Student: The target is the host attachment protein from Thiomicrorhabdus.

Target sequence: MSTIGYAILVDLGNMKVFSINKSTQSSISLQTYQLEENFESLAKISQIYTDKAGDFSNSVSDVGSSYENKSDIEIKNRSIDHLGEFINEFASNHKGKLYLAASAPIHTKVSDKLSSQTKEKICKFLSKDLTKQKTDKVIGAFGLA

Starting binder: SLPPGLSAEVRMALMLGYRMIAAGAATPDQERELRRLMDELVEANRRVREEGTDEARAEYRRVMARVIALLDRIARQQ

Structure prediction before any mutation:
């Protein structure tokens, strides 16, 4: 079993990272590499803390409060920035090709945050939310089978 | 300075936790518990990455839930 690359699936509030593994019989499987299930909860706590403590440091994230529609838009934009930064760091720290899928509403914004070096490693970048799909469906969507 | 190889949400949790500690927002007991839980979270993250088992994922979720609960408690005490 060898790792030939990684699949990163993103939506606002969810991310899944798989290693793409190839058996000695050339079959493809996805193995969960990282879990990214708690962005929204952590962002809410960070905002509560910032509001109550008066500490406006943003070394974690300025992903904000549960305020009005303007606040919701700003929270989403900061989440997208963090996703892009994560993908760039991931690409720089991992050998192999990347297969990305981002839900349609964020696909272009995520793509705009990716460095040229990261983009060179991307084999596919689907505009589709695969975060809730079973791995067999994900393999099929990327044409890996 | 955070260890390399962390997932994005683990990085976020650790940075928030260390900022709370540095600001004196946690009681001494909470600080000790938070430091222990954050160390456990780093190890649980490593195990999901390296082992990829249902057991590793379940452990990660349990540890992360404890971290989140403590961070939330500290944040609301302010």
């Amino acid at each position: 079993m060898s790792t030939i690359g990684y699949a990163i699936l993103v939506d606002l509030g969810n991310m899944k990272v798989f290693s793409i593994n190839k058996s000695t019989q050339s079959s493809i499987s996805l193995q969960t590499y990282q879990l990214e299930e708690n962005f929204e909860s952590l962002a809410k706590i960070s905002q509560i803390y910032t509001d109550k403590a008066g500490d406006f440091s943003n070394s974690v994230s300025d992903v904000g409060s549960s305020y009005e529609n303007k606040s919701d838009i700003e929270i989403k934009n900061r989440s997208i920035d963090h996703l892009g930064e994560f993908i760039n760091e991931f690409a720089s720290n991992h050998k192999g090709k990347l297969y990305l899928a981002a839900s349609a509403p964020i696909h272009t914004k995520v793509s705009d945050k990716l460095s040229s070096q990261t983009k060179e490693k991307i084999c596919k970048f689907l505009s589709k939310d695969l975060t809730k799909q079973k791995t067999d469906k994900v393999i099929g969507a990327f044409g890996l089978a | 300075s955070l260890p390399p190889g962390l997932s994005a949400e683990v990085r976020m949790a650790l940075m928030l936790g260390y900022r709370m500690i540095a600001a004196g927002a946690a009681t001494p007991d909470q600080e000790r518990e938070l430091r222990r839980l954050m160390d456990e979270l780093v190890e649980a993250n490593r195990r999901v990455r390296e082992e990829g088992t249902d057991e590793a994922r379940a452990e990660y979720r349990r540890v992360m839930a404890r971290v989140i609960a403590l961070l939330d408690r500290i944040a609301r005490q302010q």

Tutor: All structures and binding effects here are computed, and would need experiments to confirm them.

Student: In the first trial, does G5→N + M64→R leave predicted binding intact?

Tutor: No, it impairs it. Binder G5, in a loop, makes a backbone hydrogen bond to target Q34, while M64, in the third helix, rests against target N38. The variant cannot be placed reliably, and this trial alone cannot apportion the blame.

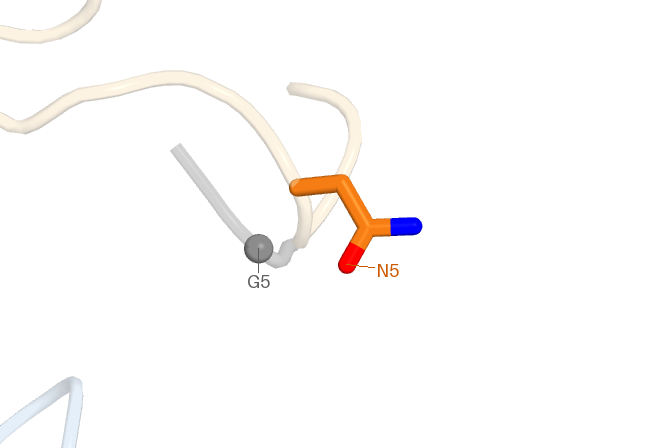
G5→N, with no target residue near enough to draw; close-ups show old side chains in gray, new ones in orange and target residues in blue. These views use one predicted model apiece and draw its polar contacts as dashes; a bond that most other predictions lack is treated as absent in the text.

Student: Is G5→N alone modelled as stronger or weaker than the baseline?

Tutor: Neither; it is about equivalent. Asparagine keeps the backbone bond to target Q34 and adds a hydrogen bond to H94. That suggests the earlier loss comes from M64→R, or from the pairing. The starting design remains the baseline.

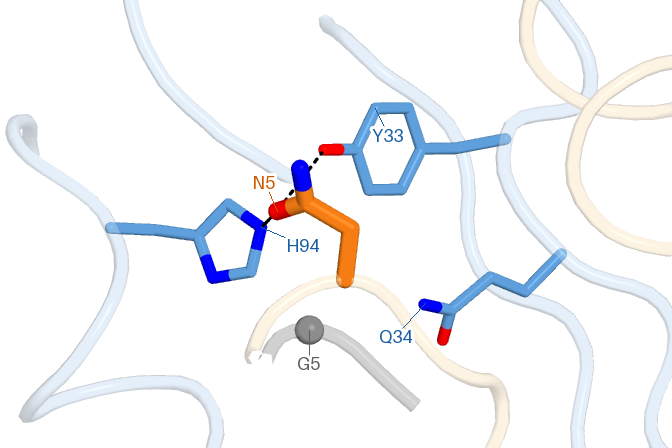
G5→N beside target Y33, Q34 and H94.

Student: Suppose we swap in E9→Y. Is that a predicted upgrade?

Tutor: No, a severe downgrade. Binder E9, in the first helix, hydrogen-bonds to target N38's side chain and the backbone of E37 and N38, where a target helix begins. With tyrosine, no dependable arrangement emerges. A carboxylate suits the exposed backbone NH groups at a helix start, and a bulky ring probably cannot substitute.

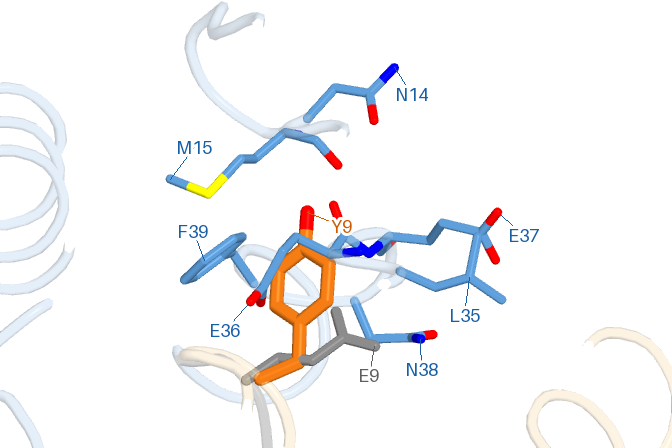
E9→Y laid onto the earlier pose, with target N14, M15 and L35 through F39.

Student: Is E9→N expected to increase affinity?

Tutor: No, a decrease is expected. Asparagine removes a like-charge pairing with target E36 and still bonds to E37's backbone, but loses the bonds to N38. Glutamate's reach and charge seem worth the repulsion.

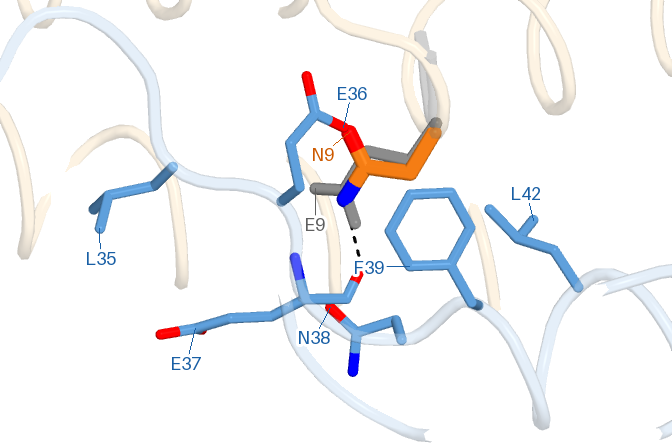
E9→N with target L35 through F39 and L42.

Student: Does A25→T favour or disfavour the modelled complex?

Tutor: Neither. This binder loop residue still touches target Y49 and now hydrogen-bonds to it, while binder Q78 gains a bond to Y49's backbone. The new bonds may merely replace bonds to water. The baseline stays.

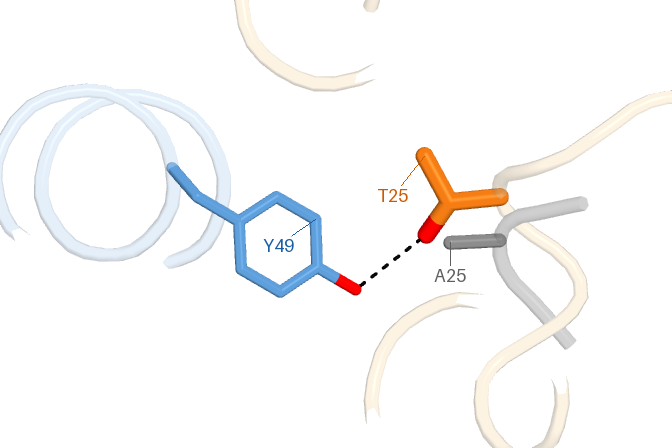
A25→T beside target Y49.

Student: Would R19→E likely compromise the binder's hold?

Tutor: Unlikely; the predicted hold is about the same. Binder R19, in the first helix, only grazes target Y49, whereas glutamate lies against it and forms a salt bridge with target R78. Elsewhere, the binder's opening loop trades target Q34 for E89, so gains and losses may cancel. The change is not kept.

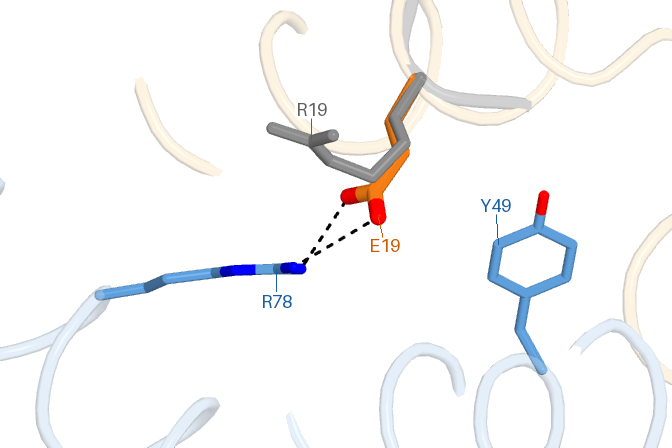
R19→E with target Y49 and R78, the old binder laid onto the new pose.

Student: Does I68→R leave computed binding intact?

Tutor: No, it weakens it. Binder I68, in the third helix, sits against target N38 and L42, and the arginine variant's position is uncertain. A charged group probably makes a poor cover for that leucine.

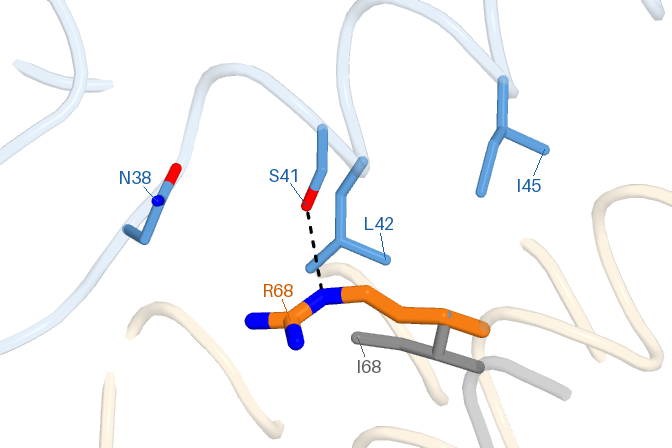
I68→R with target N38, S41, L42 and I45.

Student: Is the A13→L variant predicted to be stronger or weaker?

Tutor: Much weaker. Binder A13, in the first helix, also meets target L42, and leucine leaves no convincing docked structure. Both residues are nonpolar, so the likely problem is lack of room.

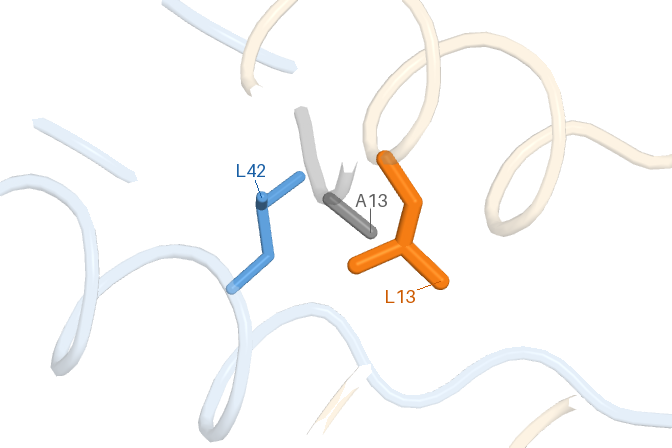
A13→L beside target L42.

Student: Would E9→F be an upgrade in the predictions?

Tutor: No, a downgrade, with no clear binding arrangement. Phenylalanine's side chain cannot make glutamate's hydrogen bonds to target E37 and N38, which fits the earlier losses here.

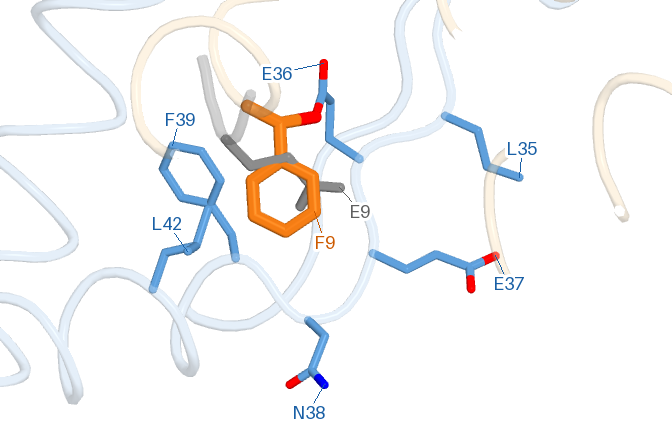
E9→F with target L35 through F39 and L42.

Student: Should we expect E9→M to raise affinity?

Tutor: No, expect a large drop, again without a trustworthy placement. Methionine is flexible and near glutamate in size, so the missing carboxylate at target E37 and N38 looks more important than bulk.

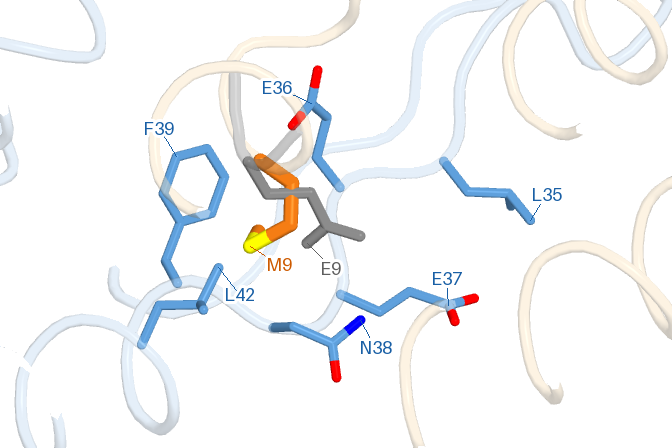
E9→M laid onto the earlier pose, with target L35 through F39 and L42.

Student: Is complex formation predicted to be favoured or disfavoured by D72→N?

Tutor: Neither. Binder D72, in the third helix, leans on target I45, and the similarly shaped asparagine does likewise. Its charge appears unimportant, and the baseline stands.

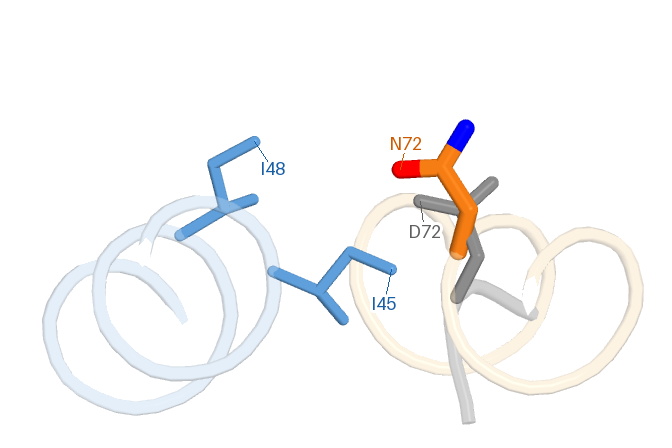
Binder D72→N with target I45 and I48.

Student: Is A75→Q likely to loosen the hold?

Tutor: Yes, the predicted hold is far weaker. Binder A75, late in the third helix, lies against target Y49. With glutamine the binder finds no well-defined position, perhaps because a long polar side chain crowds a close fit.

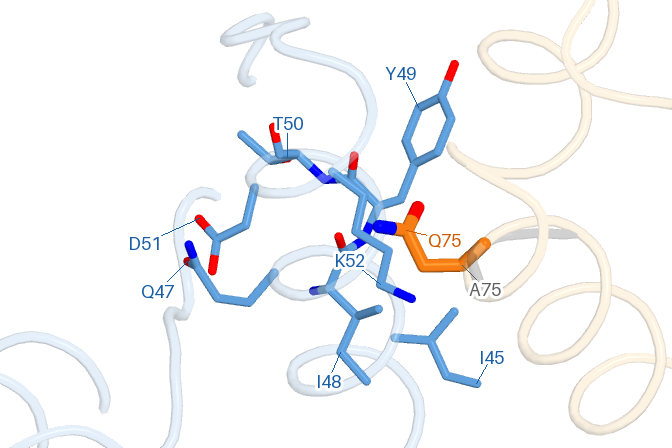
A75→Q laid onto the earlier pose, with target I45 and Q47 through K52.

Student: Does modelled binding survive P3→N?

Tutor: Yes, and it improves. Binder P3, in the opening loop, has no consistent target contact, but asparagine touches target H82 and the binder shifts. Binder S1 now hydrogen-bonds to target E85, G5's backbone bonds to E89, and A8 meets L35. The loop leaves target Q34, and binder E9 loses its packing against E37. Removing proline's rigidity may let the loop settle along this target helix. This variant becomes the baseline.

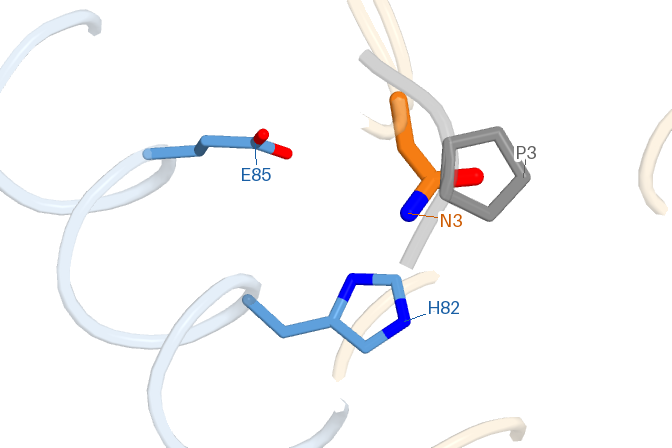
P3→N with target H82 and E85, the old binder laid onto the new pose.

Student: Does A22→M give a stronger or weaker predicted binder than that baseline?

Tutor: A stronger one. Alanine, late in the binder's first helix, reaches only target I75. Methionine also reaches target F56, D72 and K76, apparently filling spare room beside nonpolar surface. The change joins the baseline.

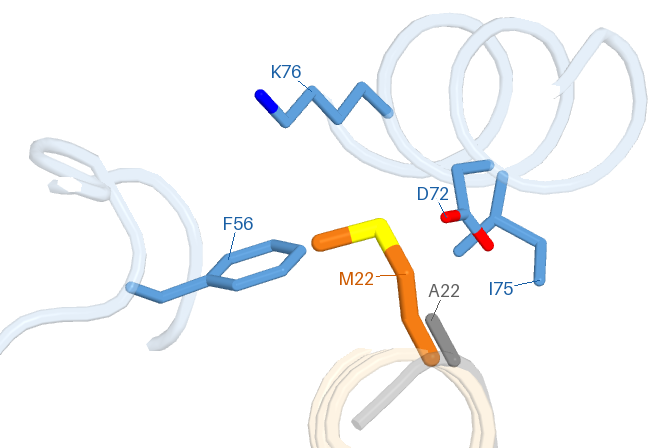
A22→M with target F56, D72, I75 and K76.

Student: Suppose we introduce L6→K. Is an upgrade expected?

Tutor: No, a large downgrade. Binder L6 only brushes target H82 and E89, and lysine scarcely reaches E36, so its own contacts explain little. Binder S7 gains a bond to target E89, but binder S1, N3 and M12 lose target E85, H82 and N14, respectively. Leucine may help hold the opening loop in shape.

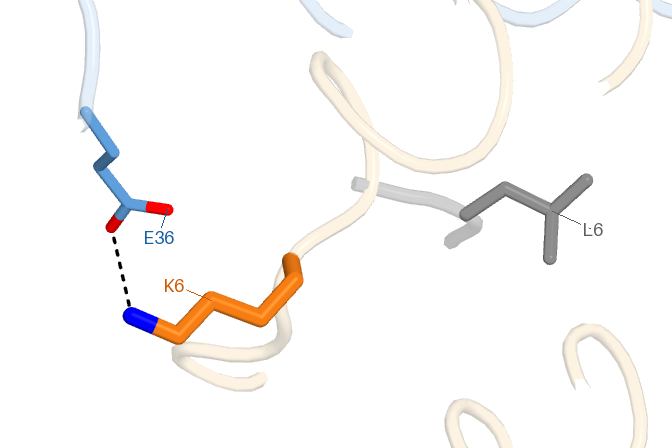
L6→K with target E36, the old binder laid onto the new pose.

Student: Is E9→V expected to increase affinity?

Tutor: No, a large decrease is expected. Valine still touches target E36, N38 and F39, but glutamate's hydrogen bonds, which in this baseline extend to F39's backbone, disappear. Binder A8 also loses target E36 and F39, and M12 loses N14, though S7 gains a bond to E36. Packing alone seems insufficient here.

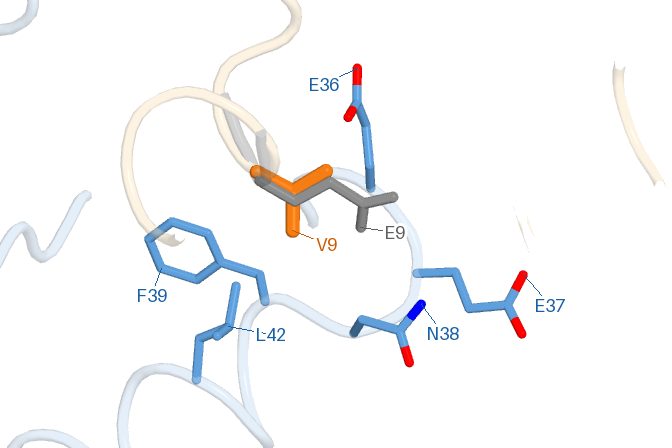
E9→V with target E36 through F39 and L42.

Student: Do the predictions favour or disfavour complex formation with M22→I + L71→V?

Tutor: They favour it. Isoleucine keeps target F56, D72 and I75 but gives up K76. In the binder's third helix, L71 only skims target L42 and I45, whereas valine settles against I45. Compact, branched side chains may fit more snugly, though neither change can be credited separately. Both enter the baseline.

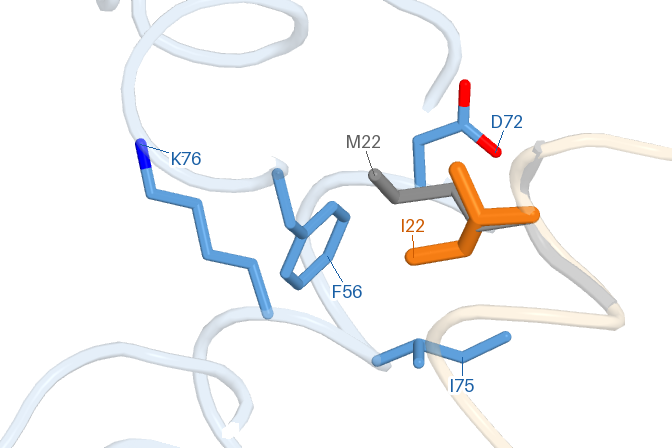
M22→I with target F56, D72, I75 and K76.

Student: Would R19→M likely compromise the hold?

Tutor: Unlikely; the computed hold stays about level. In this baseline, binder R19 lies against target Y49, T50 and F56, hydrogen-bonding to T50 and G54's backbone. Methionine instead contacts target L12, F56, I75 and K76, and binder L16 and M20 gain F56, while G5, S7 and A8 each lose a contact. Nonpolar packing may offset the lost interactions. The baseline keeps arginine.

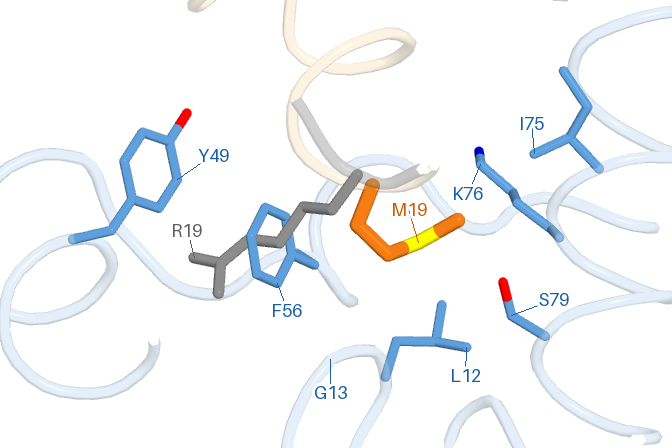
R19→M with target L12, G13, Y49, F56, I75, K76 and S79.

Student: Which design is best overall?

Tutor: The one carrying P3→N + A22→I + L71→V. It is predicted to bind far better than the start, with a confidently modelled interface.

Final binder: SLNPGLSAEVRMALMLGYRMIIAGAATPDQERELRRLMDELVEANRRVREEGTDEARAEYRRVMARVIALVDRIARQQ

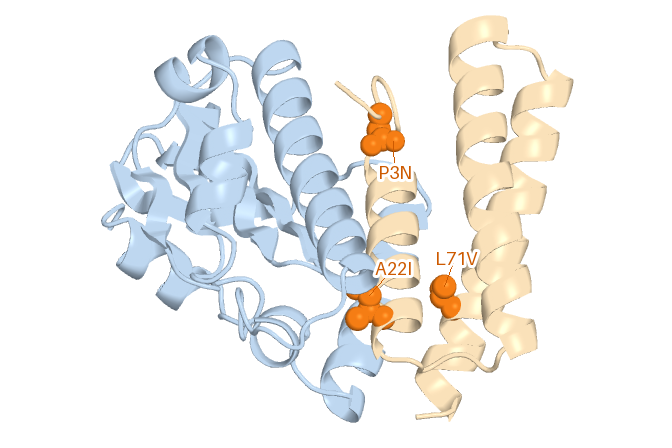
The final complex, with the target pale blue, the binder pale orange and side chains that differ from the start as orange spheres.

Student: What does this target want from a binder?

Tutor: The predictions favour glutamate at binder position 9, bonding to the helix start at target N38 and F39; every replacement tried does worse. They favour nonpolar packing along target L42, I45 and Y49, with small alanines at 13 and 75, isoleucine at 68 and valine at 71, the last tested only in a pair. Position 22 suits a larger nonpolar residue, methionine or isoleucine, against target F56 and I75.

Asparagine at 3 and leucine at 6 appear to support the loop along target H82, E85 and E89. Binder A8, R11, M12, M15, L16 and Y18 also line the interface, R11 forming salt bridges with E85 and E89, but their importance is untested. Positions 5, 19, 25 and 72 tolerate the single changes tried, and extra hydrogen bonds alone promise little. The predictions argue against bulk at 13 or 75, positive charge at 6, 68 and probably 64, and giving up the glutamate at 9.